Biochemist: The target is a bacterial GRAM domain-containing protein.

Target sequence: MLLINLEKDEMIVAEAQAAHITMVLMVPKPQPGILYITNRKIAFAPTQGSMYSKFEYLLGEIEAFSVGMLNTLTLMTKAGKKHKITGMFNKKLIEGLKKVGVKEI

Starting minibinder: PSELELKRLLEEAAKRGDDEEFDRVFRELAERDPVYRFVYEVLVKDPKKYREFLKIARKWPEEVEEIIHIMAYLLKMGQ

A model of the two together, with the target as the first chain:
Amino acid sequence: MLLINLEKDEMIVAEAQAAHITMVLMVPKPQPGILYITNRKIAFAPTQGSMYSKFEYLLGEIEAFSVGMLNTLTLMTKAGKKHKITGMFNKKLIEGLKKVGVKEI
Amino acid sequence: PSELELKRLLEEAAKRGDDEEFDRVFRELAERDPVYRFVYEVLVKDPKKYREFLKIARKWPEEVEEIIHIMAYLLKMGQ
């Protein structure tokens, strides 16, 4: 089941089960969900837990991504926000980010 | 000491590379916090993995708590 809305002519380039690392009462908490990479946007849709872990950015709002320890993906926005994503399938997501033209740093 | 203080002691031990103190504090945290306990129990059974974890902790001492939560998540998913 698709957990995000797609526009007409929008296609999913990659999707995978993952966790968005958020701070809850000063404790880092992996929030489970699905990261979607489309030809228009990057979106995290939580499958349980807090809806505050949800995010959605048009591709033009993304500055870059990086890959860190434990294969953790950091998505960096032009507005200066960072989102850390962990999961067993991050290789697929990294390939998807490259396909849609997001710079790796 | 409180759990918060133990977490800070763990990061300080990582920063200075004091593996003996790191293990002592980690063990105390494992007695109080189920996430630390799960990760600690996995690491003590695999000395090579624990040594690699200690290297990572020394390199990013301020990220130790986050790394532990990430490891707990990944271990549960890869079961």

Structural biologist: All structures and binding effects here are computed, and none has been checked by experiment.

Biochemist: What does W60Y do to the binder?

Structural biologist: W60 sits in a loop and rests against the target's M69. The change is predicted to be tolerated, with no clear gain, so the starting sequence remains the working design. Tyrosine keeps the same contact, which suggests that either aromatic ring can cover this methionine.

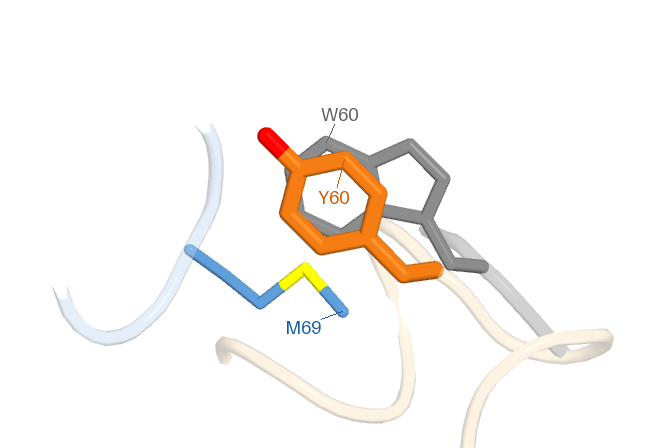
The binder's W60Y beside target M69, with the old side chain in gray, the new one in orange and the target in blue. These views use one predicted model apiece and draw its polar contacts as dashes; the description keeps to bonds found in a majority of the models.

Biochemist: What about H69W+I70Y+Y73K?

Structural biologist: All three lie in the binder's helix 5. H69 touches target P28 and hydrogen-bonds to its backbone, I70 meets target I21, L70 and T86, and Y73 covers target A19, P30 and T86. Predicted affinity decreases sharply. The variant has no reliable placement on the target. Added bulk and charge may disrupt a largely nonpolar patch, but no single change can be blamed.

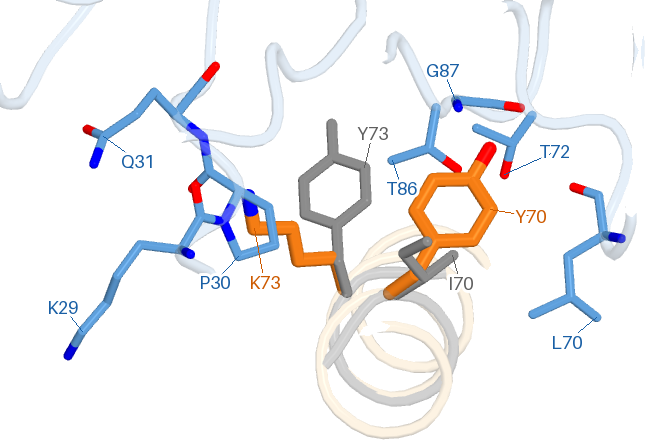
I70Y and Y73K, overlaid on the earlier design's pose, near target P30, L70, T72 and T86.

Biochemist: And E66G?

Structural biologist: E66, also in helix 5, lies against target P28 and K84 and forms a salt bridge with the lysine. Computed binding goes down a long way, and the bound arrangement becomes uncertain. Glycine has no side chain to pair with K84 and tends to loosen helices, so either effect could contribute.

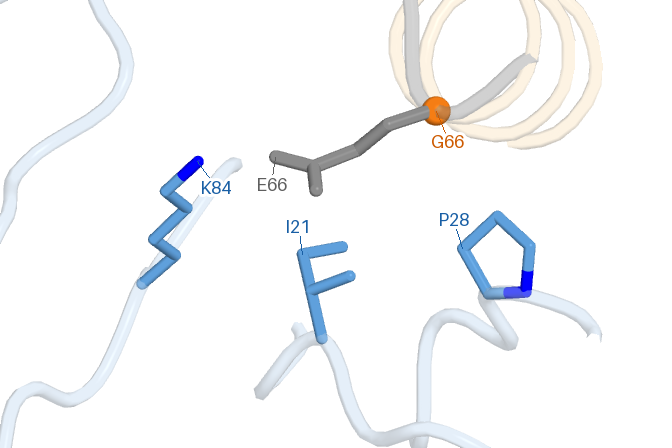
E66G, overlaid on the earlier design's pose, with target I21, P28 and K84.

Biochemist: How does the neighboring E65R fare?

Structural biologist: E65 leans on target P28. The change is predicted to be damaging. No dependable pose emerges, so I can only suggest that a longer, positively charged side chain suits this part of the helix less well.

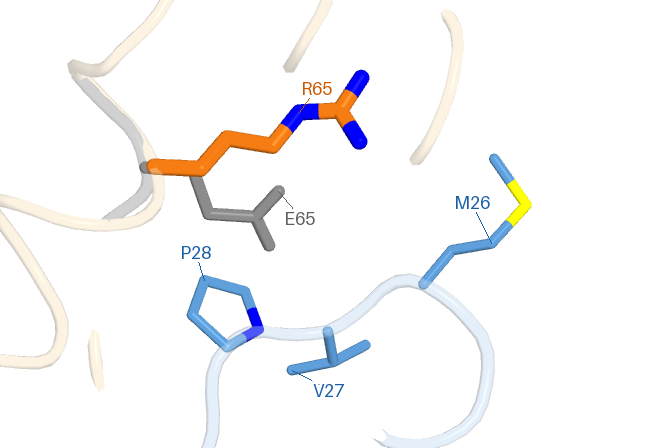
E65R with target M26, V27 and P28.

Biochemist: What happens with Y73M?

Structural biologist: This replaces the ring lying across target A19, P30 and T86. Predicted affinity decreases greatly, and the new contacts cannot be assigned with confidence. Methionine is hydrophobic too, so the broad, rigid shape of tyrosine may matter more than greasiness alone.

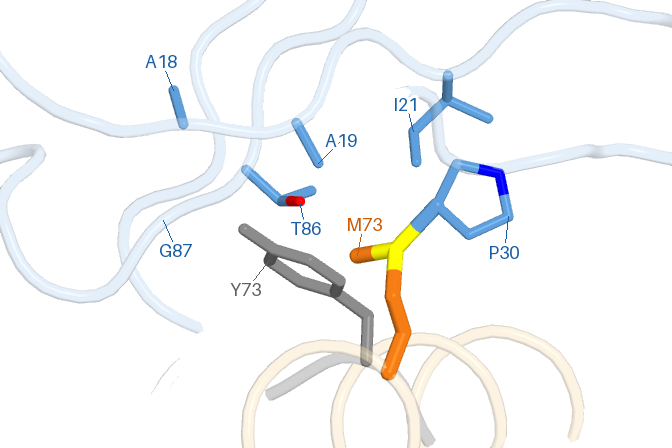
Y73M near target A19, I21, P30 and T86.

Biochemist: And G78A?

Structural biologist: G78, at the end of helix 5, only grazes target M88. Computed binding goes up, and G78A enters the working design. Alanine's contact with M88 is just as faint, so the contacts don't explain the gain. Its greater preference for helices may steady this end of the binder.

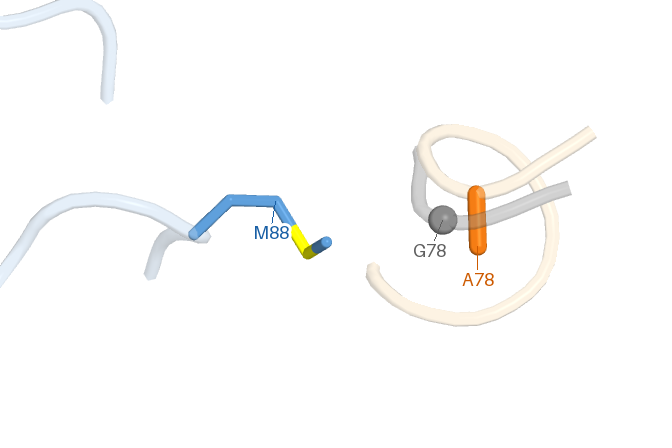
G78A beside target M88.

Biochemist: What does Y73S do on that background?

Structural biologist: Tyrosine's partners are target A19, P30 and T86. Serine is predicted to be severely damaging and leaves the binder without a well-defined position. A small polar side chain probably cannot replace the ring's packing, and serine is also a modest helix former.

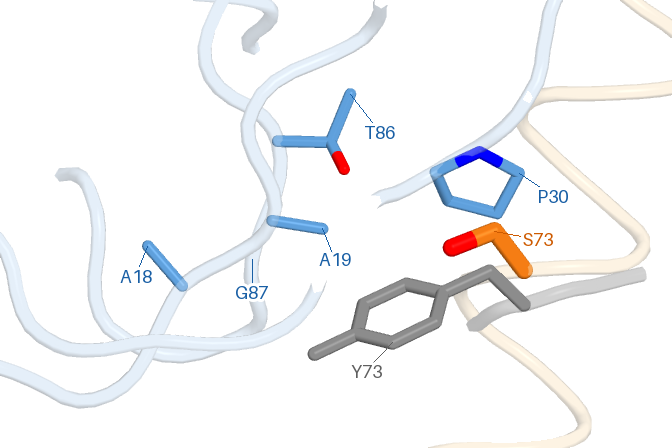
Y73S near target A19, P30 and T86.

Biochemist: How about V42K+I56T+W60Y?

Structural biologist: V42, in helix 3, makes no consistent contact with the target. I56, in helix 4, brushes target M69, and W60 rests on it. Predicted affinity increases, so all three changes join G78A in the working design.

The new residues have much the same contacts as the old, while binder E66 loses its packing against target K84, and neither observation explains the gain. W60Y alone was neutral earlier, which hints at a role for the other changes or the combination, but neither V42K nor I56T is isolated.

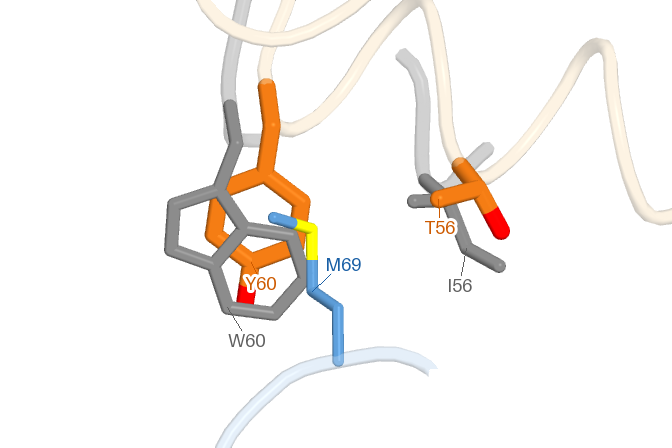
W60Y and I56T around target M69.

Biochemist: What comes of E20R+T56Y+I70L?

Structural biologist: E20, in helix 2, has no lasting target contact, T56 skims target M69, and I70 now sits against target L70 and T86. Computed binding goes down steeply, with no trustworthy pose. Both variants that replace I70 so far do badly, so its branched shape may matter, though the accompanying changes could be responsible.

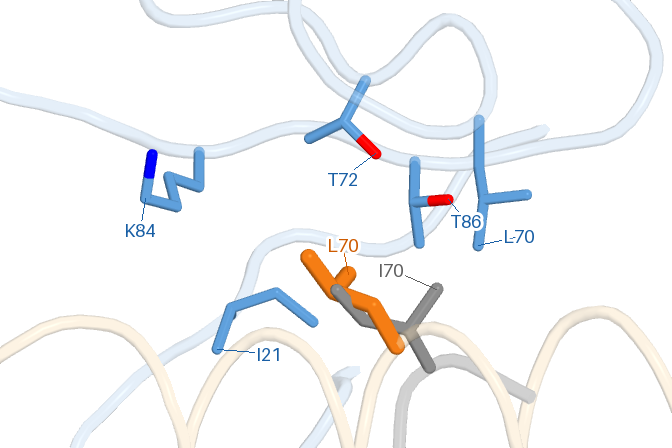
I70L among target I21, L70, T72, K84 and T86.

Biochemist: What does E65R do in the current working design?

Structural biologist: E65 still rests on target P28. This time the change is predicted to be strongly damaging. Arginine hardly reaches P28, although binder E66 regains its packing on target K84. The weaker proline contact or the reversed charge could be the cost.

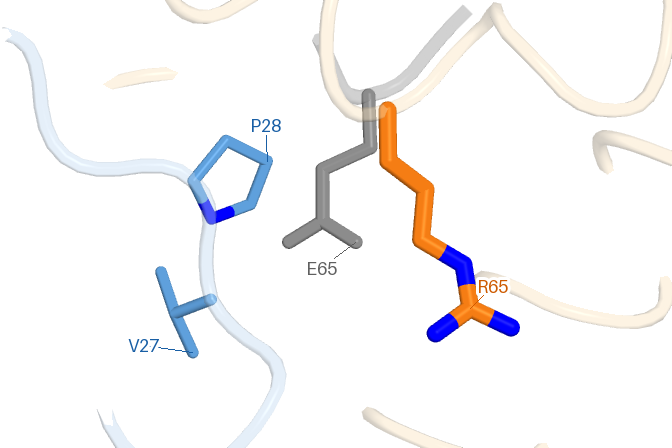
E65R beside target V27 and P28.

Biochemist: And E63F?

Structural biologist: E63 is a loop residue that, in this working design, only lightly touches target M69 and K84. Predicted affinity decreases by a large margin, and the model cannot place the binder reliably. A bulky ring may fit this loop poorly, and it removes a negative charge near the lysine.

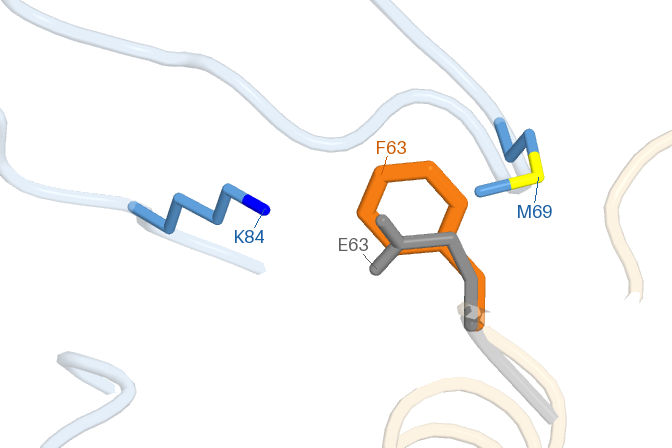
E63F, overlaid on the earlier design's pose, with target M69 and K84.

Biochemist: What about I67A?

Structural biologist: I67, in helix 5, presses against target M69. Computed binding goes down heavily. Alanine still touches M69, and contacts even appear between binder F53 and target M69, binder E66 and target K84, and binder I70 and target T72. The interface may be settling around the space left by isoleucine without making up for the lost hydrophobic bulk.

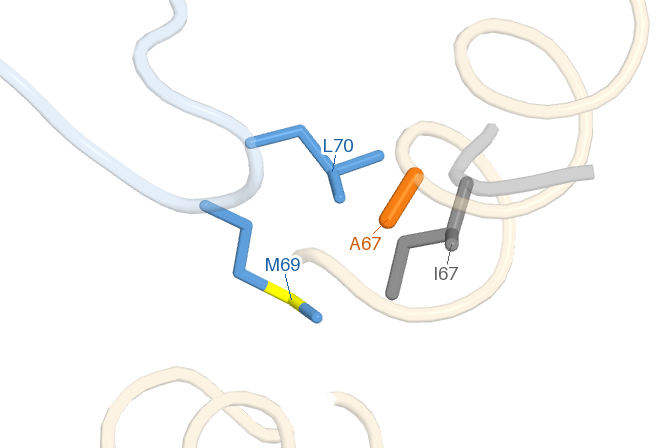
I67A with target M69 and L70.

Biochemist: And I67L at the same position?

Structural biologist: Again the starting point is isoleucine against target M69. Leucine is predicted to be advantageous and is carried into the working design. It reaches both M69 and L70 of the target. Binder E66 also gains packing on target M69 and K84, and binder L74 on target L70. Leucine keeps the same volume but branches farther from the backbone, which seems to suit this nonpolar patch.

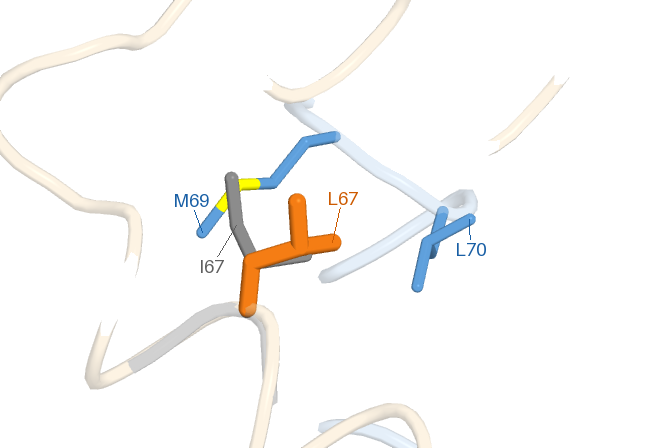
I67L with target M69 and L70.

Biochemist: How does Y73I compare with that design?

Structural biologist: Y73 still spans target A19, P30 and T86. With isoleucine, predicted affinity decreases sharply. The new residue keeps P30 and T86 but trades A19 for target I21, and binder M77 picks up target A18 and G87. Meanwhile, binder E63 loses the salt bridge it makes to target K84 in the working design, and binder E65 and E66 come away from target P28. The ring may help seat the whole helix.

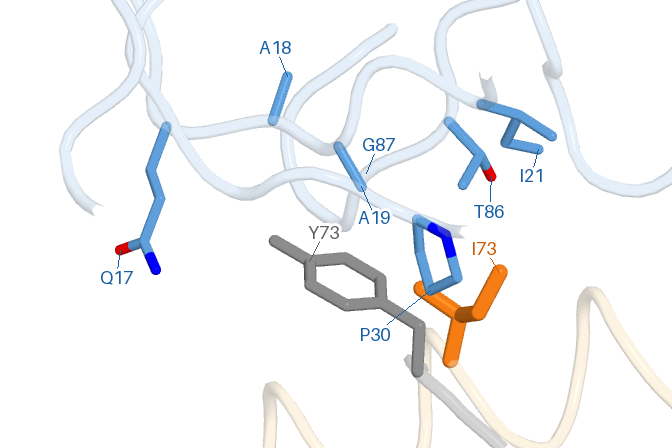
Y73I near target A18, A19, I21, P30 and T86.

Biochemist: What is the effect of E63D?

Structural biologist: E63 now lies against target M69 and has that salt bridge to K84. Computed binding is essentially unchanged, and the working design keeps glutamate. The shorter aspartate holds on to M69 but loses the bridge, which suggests that this particular ion pair adds little.

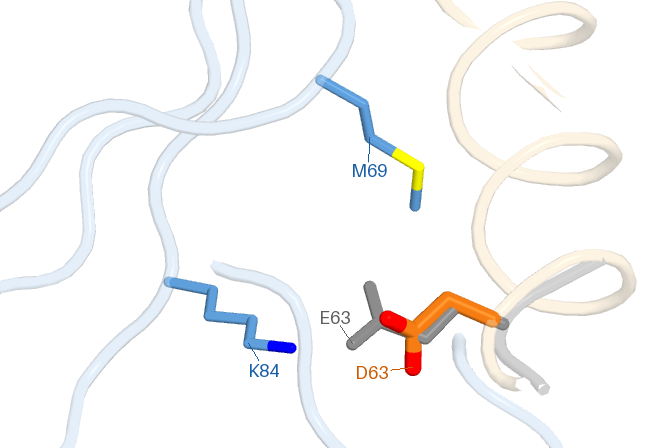
E63D with target M69 and K84.

Biochemist: And Y73A?

Structural biologist: This takes the ring away from target A19, P30 and T86. Computed binding goes down, though less than with isoleucine. Alanine retains only P30. Binder I70 gains target M69 and T72, and binder M77 gains target A18. However, binder E63 loses its bridge to target K84, binder E66 leaves target P28, and binder H69 leaves target V27.

Again the helix seems to shift without the ring. Alanine's liking for helices may soften the loss, but the contacts don't settle why it is milder.

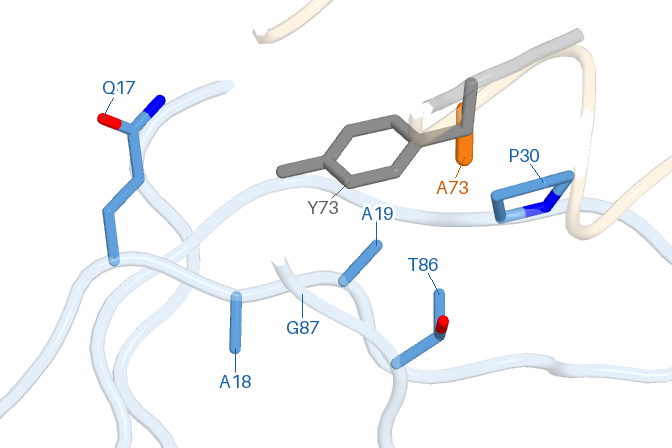
Y73A near target A18, A19, P30 and T86.

Biochemist: What about E65D?

Structural biologist: E65's partner remains target P28. Aspartate is predicted to be tolerated, and the working design stays as it is. The P28 contact survives, although binder H69 loses its hydrogen bond to that residue's backbone. Set beside E65R, this suggests that negative charge or modest size matters more here than exact length.

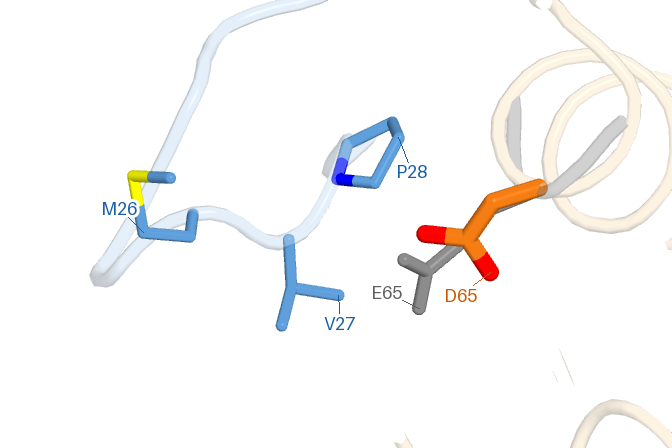
E65D with target M26, V27 and P28.

Biochemist: How does E65W+E66Y+I70N fare?

Structural biologist: E65 touches target P28, while E66 meets target P28, M69 and K84 and is salt-bridged to the lysine. I70 nestles against target I21, L70 and T86. The combination is predicted to be highly damaging and gives no credible bound arrangement. Swapping acids for large rings and putting a polar amide in a hydrophobic site could each hurt, but their effects cannot be separated.

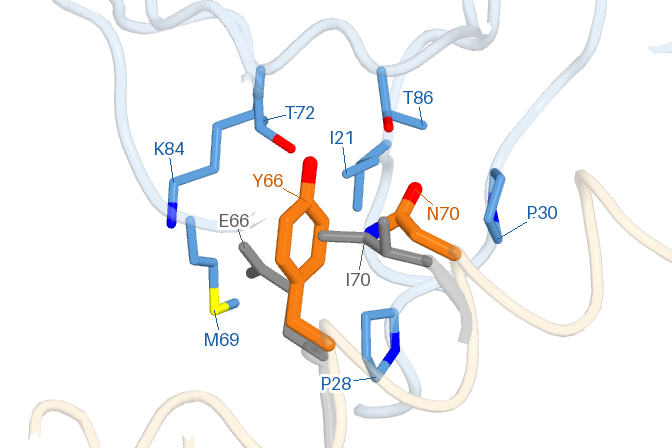
E66Y and I70N, overlaid on the earlier design's pose, near target I21, P28, M69, K84 and T86.

Biochemist: Which design is best overall?

Structural biologist: It is the working design with V42K+I56T+W60Y+I67L+G78A. Its predicted affinity increases greatly over the start, and its interface is modeled with confidence.

Final sequence: PSELELKRLLEEAAKRGDDEEFDRVFRELAERDPVYRFVYEKLVKDPKKYREFLKTARKYPEEVEELIHIMAYLLKMAQ

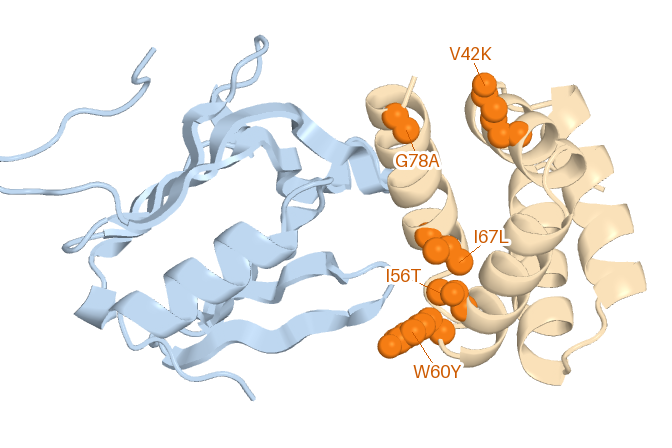
The whole final complex, with the target in pale blue, the binder in pale orange and side chains that differ from the start as orange spheres.

Biochemist: So what does this target want from a binder?

Structural biologist: The predictions favor a helix with a closely fitted hydrophobic face. Binder position 67 does best with leucine, against target M69 and L70. Binder I70 covers target I21, L70 and T86, and is worth keeping, though it is only ever replaced alongside other changes. Position 73 favors tyrosine on target A19, P30 and T86, over methionine, serine, isoleucine or alanine. Binder M71, L74 and M77 extend this face toward target L70, G87 and M88, but no variant probes them.

Around that core, the models favor glutamate at 66, paired with target K84, and accept either acid at 63 and 65. Binder H69 lies along target V27, P28 and P30, and either tryptophan or tyrosine at 60 covers target M69. Alanine is favored over glycine at 78, while K42 and T56 are supported only as a set with Y60.

The changes to avoid, on these predictions, are glycine at 66, alanine at 67, arginine at 65, phenylalanine at 63 and loss of the ring at 73.